Q: How does this 80-residue minibinder sit on its target, a DUF4767 domain-containing protein from Secundilactobacillus malefermentans?

Target: MMKLTKMISLVAVAVTLGVSGAELTTPTTAQAKTKYTLKTFPKAIRGSWYTGSDIHSPAVKFKSKKMYWRTNFDTRFGSEPLHQHKLPFSGSKTSYKNWIYAKRTRTGAIYVNIWPKQVTYPMAGSYKLHTKKYKGHNIKVLYSGRLHFYRTKTIARHFNGPTGMR

Starting design: SLKRILGLIQWVILANVGPMEDQAKPIKDAVLYEFPEVKSVEAKPDKKKGTFLITVKTKDKTVKIKADAETGKPEVISEN

Predicted structure:
């Protein structure tokens, strides 16, 4: 399967078949392209996200290659760097630094977890954008299970209250 | 500190939707990952009450925490 005799992208094979005039829909010469976990977090989720307006409310921030998180009993953010790995990957058996990985799910969420297999990253899980109405406008909401994160503290307070979780 | 552990437990419970039996490992693993002073963690679901009993051991103390399975809200029930 992945260790085929040659590496040809499926897209490249499809284009080649189309050029030959065959309606080709069978990329028989294609090899599975090596795939990877995300190198960067998607732009759509980058920036700060809040559950409440209080400094003791849960918050996350995504940068291109870093995730920051703060619990409801903490005033400072912890952070972990995003690192890319060849797929398939669901963590490493050996200890690693505090590295995280991210994958797109079939439903369009971003799944995040830590590299060491025997440990569950505290912020592990799927992060998915949703839309809600707020004062007549569509706004983005970031869901992670029962946690709902908003772009501003004002909006977060409106939906979740000042503490976000209590 | 203890407050940070409580906050993490609540976050993990809220972020990991599913049967209570499947949430015990994420709670244990998250606390052990984030707090190097923690030597062991045990998390037992109580499905009748809808709570987790979480026992956190450090070098010199044991803390028992009751956490609501729906809200994640923690309550320290003993510390010694």
């Amino acid at each position: 399967m992945m260790k085929l005799t040659k590496m040809i992208s499926l897209v490249a094979v499809a284009v080649t078949l189309g050029v030959s005039g065959a309606e080709l829909t069978t990329p028989t010469t294609a090899q599975a392209k090596t795939k990877y976990t995300l190198k960067t977090f998607p732009k759509a989720i980058r920036g700060s996200w809040y559950t409440g307006s209080d400094i003791h409310s849960p918050a996350v921030k995504f940068k291109s290659k870093k995730m920051y998180w703060r619990t409801n009993f903490d005033t400072r953010f912890g952070s972990e760097p995003l690192h890319q790995h060849k797929l398939p990957f669901s963590g490493s058996k050996t200890s690693y630094k505090n590295w995280i990985y991210a994958k797109r799910t079939r439903t369009g969420a971003i799944y995040v977890n830590i590299w060491p297999k025997q440990v569950t990253y505290p912020m592990a899980g799927s992060y998915k954008l949703h839309t809600k109405k707020y004062k007549g406008h569509n706004i983005k909401v970031l869901y992670s299970g029962r946690l709902h994160f908003y772009r501003t503290k004002t909006i977060a307070r409106h939906f979740n209250g000042p503490t976000g979780m209590r | 500190s203890l407050k940070r552990i409580l906050g993490l437990i609540q976050w993990v419970i809220l972020a990991n939707v599913g049967p209570m039996e499947d949430q015990a490992k994420p709670i244990k693993d998250a606390v052990l990952y984030e707090f190097p002073e923690v030597k062991s963690v045990e998390a037992k679901p109580d499905k009748k009450k809808g709570t987790f009993l979480i026992t956190v051991k450090t070098k010199d103390k044991t803390v028992k925490i009751k956490a609501d399975a729906e809200t994640g809200k923690p309550e320290v029930i003993s510390e010694n």

A: All structures and binding outcomes here are computed predictions, not measurements. On the binder's first helix, Trp11 lies among largely hydrophobic target residues, and Arg4 pairs with target Asp74. On the second, Tyr33 rests against the target loop around Pro122. Several binder backbone groups hydrogen-bond to target Arg146.

Q: What does Trp11 to Thr do in the first helix?

A: It is predicted to be advantageous and becomes the running best. Threonine keeps the contacts with target Pro58, Thr71 and Met123, gives up others including Leu147 and Phe149, and adds a hydrogen bond to the backbone of target Asn72. Binder Val12 now reaches target Pro122, and Tyr33 bonds to target Glu80, so a smaller residue may let both helices settle better.

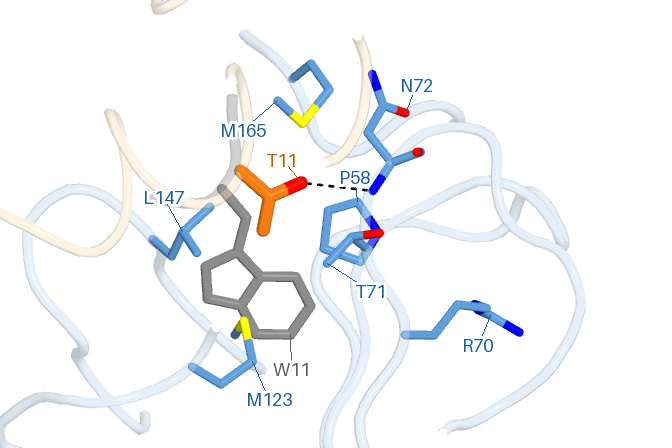
Trp11 to Thr near target Pro58, Thr71, Asn72 and Met123, with the old side chain gray, the new one orange and target residues blue. Only one of the repeated predictions is pictured each time, with dashes for its possible hydrogen bonds; some don't hold up in repeat predictions, and the text doesn't count them.

Q: What about Val17 to Glu in a loop, with Ala30 to Ser in the second helix?

A: Computed binding goes up sharply, and both are kept. Glu17 still touches target Gly145 but leaves Arg146, while Ser30 stays against target Pro122. The backbones of binder Ile13 and Ala69 gain hydrogen bonds to that arginine, which may explain the gain, though neither replacement can be credited alone.

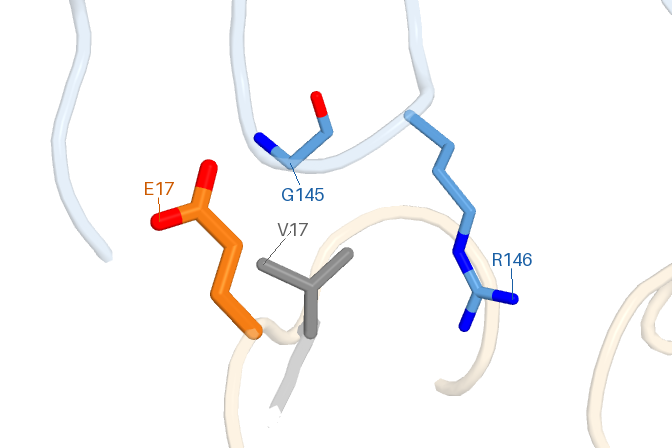
Val17 to Glu beside target Gly145 and Arg146.

Q: And Arg4 to Leu with Ile13 to Thr, both in the first helix?

A: The pair is predicted to be very damaging. Leucine cannot form the salt bridge to target Asp74, but the binder has no reliable placement, so its new contacts are unknown.

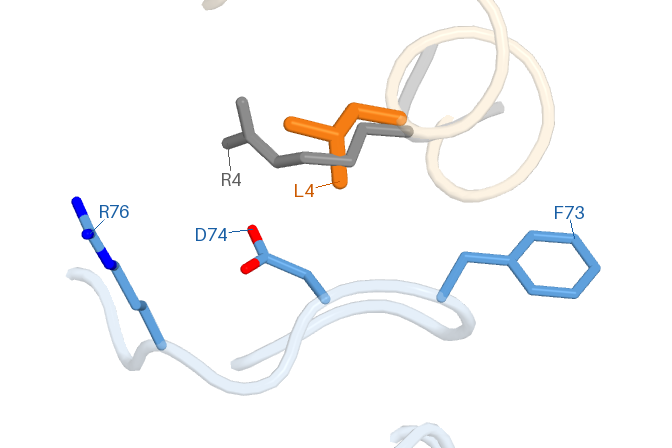
Arg4 to Leu with target Phe73, Asp74 and Arg76.

Q: How does Thr11 to Tyr fare with Glu17 to Val?

A: Computed binding goes down steeply. Val17 regains target Arg146, while Tyr11 reaches target Leu147 but loses the bond to the Asn72 backbone. The binder shifts, perhaps to accommodate the ring.

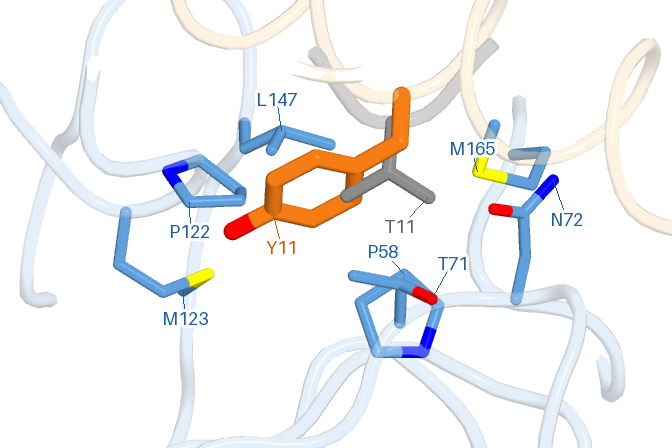
Thr11 to Tyr among target Pro58, Thr71, Asn72, Met123 and Leu147.

Q: What happens with Leu8 to Phe and Asp29 to Glu, one on each helix?

A: This round is predicted to be strongly damaging. Phe8 meets target Thr71 and Pro122, as leucine does, and Glu29 trades contact with target Val119 for a hydrogen bond to Thr120. Binder Tyr33 loses target Tyr121, suggesting a disturbed fit along that loop.

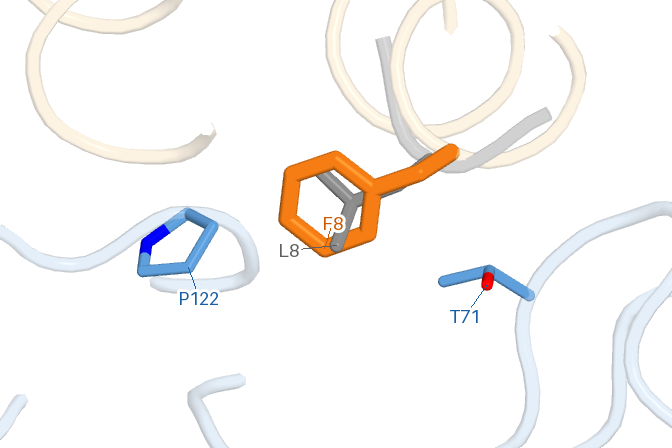
Leu8 to Phe beside target Thr71 and Pro122.

Q: And Ile13 to Thr with Val31 to Ile?

A: Computed binding drops a long way. Position 13 keeps its backbone bond to target Arg146, and position 31, in the second helix, has no lasting target contact either way. Binder Leu8 and Tyr33 lose target Pro122 and Tyr121 respectively, but the contacts at the replaced positions don't explain why.

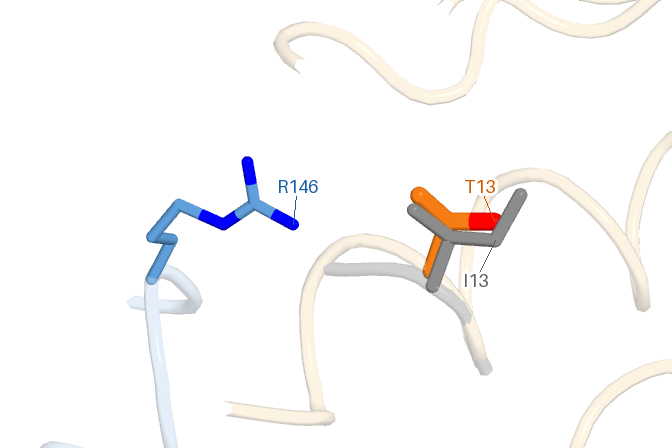
Ile13 to Thr beside target Arg146.

Q: What of Arg4 to Glu with Asp29 to Leu?

A: They are predicted to be severely damaging, and no dependable binding arrangement emerges. Glutamate would put a negative charge near target Asp74, so repulsion is plausible, though the leucine near target Val119 and Thr120 could also contribute.

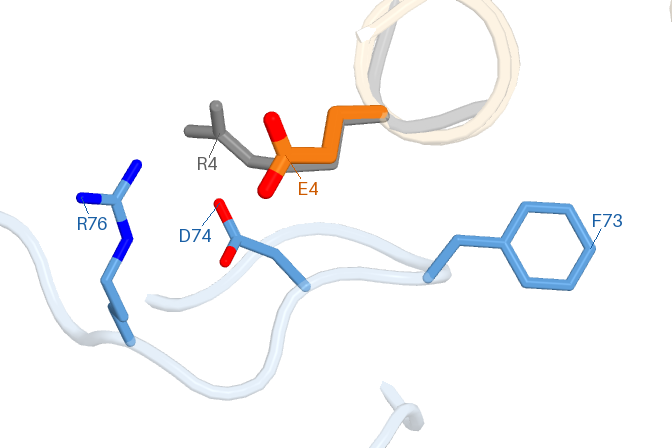
Arg4 to Glu, overlaid on the earlier design's pose, with target Phe73, Asp74 and Arg76.

Q: What does Leu8 to Phe do alone?

A: Computed binding falls sharply. The ring keeps target Thr71 and Pro122, but binder Tyr33 again loses target Tyr121. This replacement is enough for the predicted harm, possibly because its bulk unsettles the neighbouring helix.

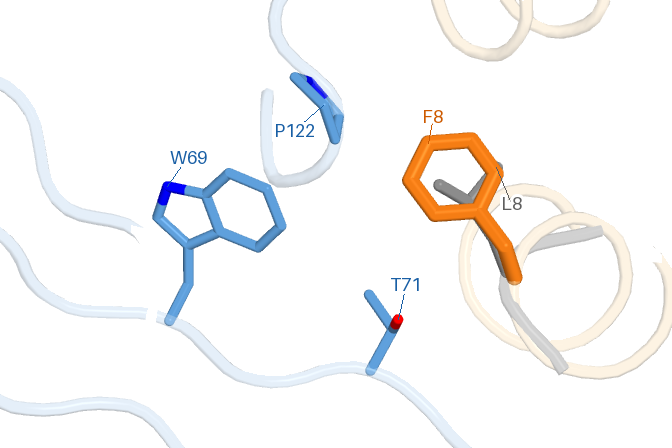
Leu8 to Phe with target Trp69, Thr71 and Pro122.

Q: How about Ile13 to Arg, with Ala69 to Leu in a loop?

A: The prediction is that they are very damaging. Both positions lose their backbone bonds to target Arg146, and Arg13 brings another positive charge close to it. Either effect could account for the loss.

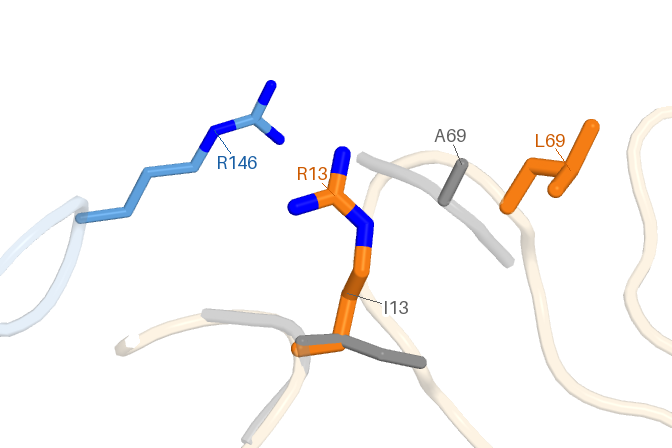
Ile13 to Arg and Ala69 to Leu around target Arg146.

Q: And Arg4 to Leu by itself?

A: Computed binding goes down greatly. Leucine still touches target Asp74 but cannot pair with its charge, a likely cost. Binder Leu14 also loses its packing against target Arg146.

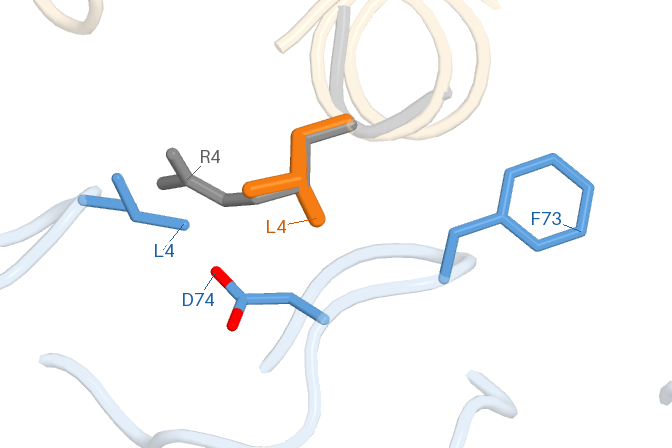
Arg4 to Leu near target Phe73 and Asp74, with the old binder overlaid on the new pose.

Q: What comes of Lys3 to Gly in the first helix and Glu70 to Gln in a loop?

A: They are predicted to be damaging. Gly3 has almost no contact with target Phe73, which lysine lies against. Gln70 keeps its backbone bond to target Arg146, but the salt bridge becomes a neutral hydrogen bond. Both losses may matter.

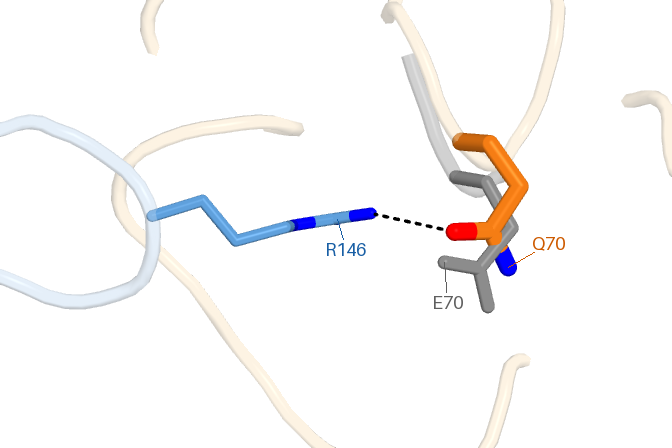
Glu70 to Gln beside target Arg146.

Q: And the neighbours Thr11 to Tyr and Val12 to Leu?

A: There is a large fall in computed binding. Tyr11 loses target Met123 and the Asn72 backbone bond, and Leu12 leaves target Pro122. The binder shifts in both rounds with Tyr11, which casts suspicion on that residue without isolating it.

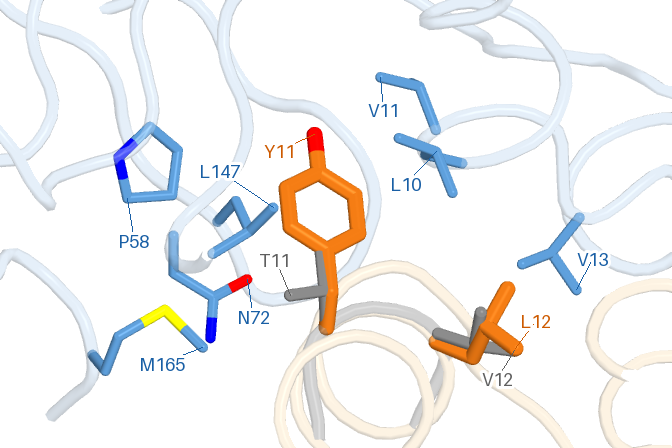
Thr11 to Tyr and Val12 to Leu near target Pro58, Asn72 and Leu147, with the old binder overlaid on the new pose.

Q: What about Arg4 to Leu with Pro26 to Val in the second helix?

A: This pair is predicted to be advantageous and joins the running best. Leu4 lies against target Phe73 and Asp74, and Val26 rests on target Thr120, which proline only grazes. Since Leu4 alone fares badly, Val26 makes the difference in this background, perhaps through that contact or a more regular helix. Its effect alongside Arg4 is unknown.

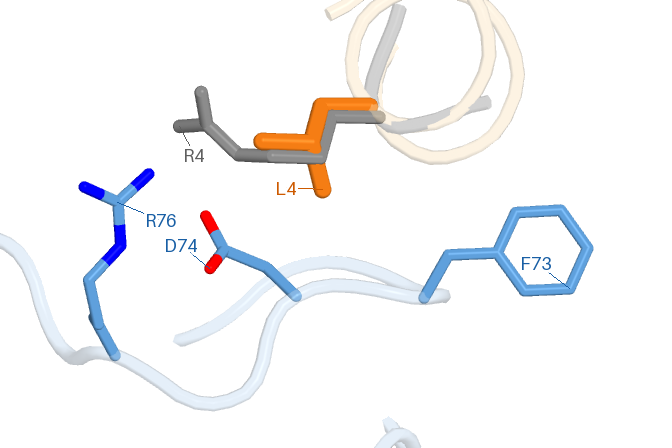
Arg4 to Leu beside target Phe73, Asp74 and Arg76.

Q: From there, what do Leu4 to Tyr and Tyr33 to Phe do?

A: Computed binding goes down heavily. Tyr4 keeps target Phe73 but loses Asp74. Phe33 lacks the hydroxyl that bonds to target Glu80 and no longer stays against target Ile114, Val119, Tyr121 or Pro122. That bond may hold the ring in place, although the two replacements aren't separated.

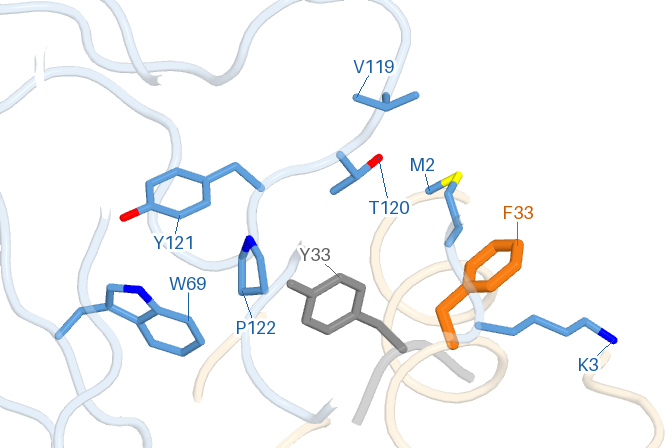
Tyr33 to Phe with target Trp69, Val119, Tyr121 and Pro122.

Q: And Leu14 to Glu in the first helix?

A: It is predicted to be highly damaging. The backbone bond to target Arg146 survives, as do contacts with target Leu147 and Met165, but a charged group probably suits those hydrophobic neighbours poorly.

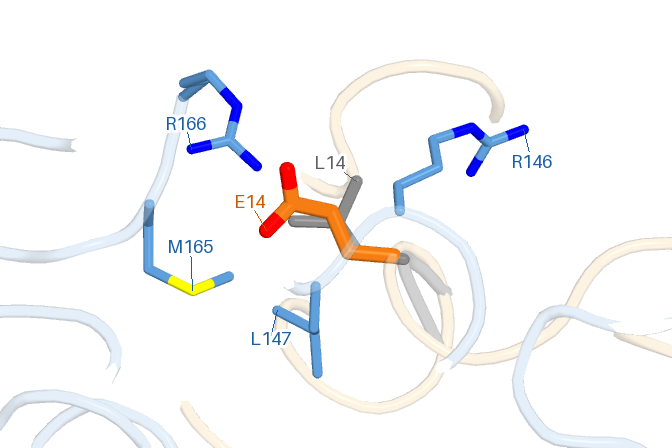
Leu14 to Glu near target Arg146, Leu147 and Met165, with the old binder overlaid on the new pose.

Q: Which design comes out best overall?

A: The one carrying Arg4 to Leu, Trp11 to Thr, Val17 to Glu, Pro26 to Val and Ala30 to Ser. Its computed binding is far above the start's, and its interface is confidently modelled.

Final design: SLKLILGLIQTVILANEGPMEDQAKVIKDSVLYEFPEVKSVEAKPDKKKGTFLITVKTKDKTVKIKADAETGKPEVISEN

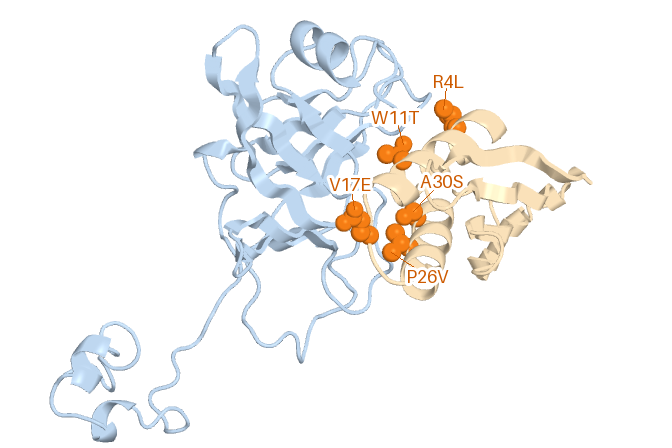
The final complex, with the target pale blue, the binder pale orange and side chains that differ from the start as orange spheres.

Q: What does this target want from a binder?

A: On the first helix, the predictions favor a small hydrogen-bonding threonine at 11 near target Asn72, leucine at 8 against target Pro122, and a hydrophobic leucine at 14 against target Leu147 and Met165. On the second, they favor tyrosine at 33, which both packs and bonds to target Glu80. Position 4 suits arginine facing target Asp74, or leucine if Val26 accompanies it. Favored designs also hold target Arg146 through the backbones of binder positions 13, 14, 69 and 70.

The predictions disfavor phenylalanine at 8, glutamate at 14 and the aromatic residues tried at 11. Paired replacements suggest, less firmly, avoiding a negative charge at 4, a positive one at 13 and loss of the hydroxyl at 33.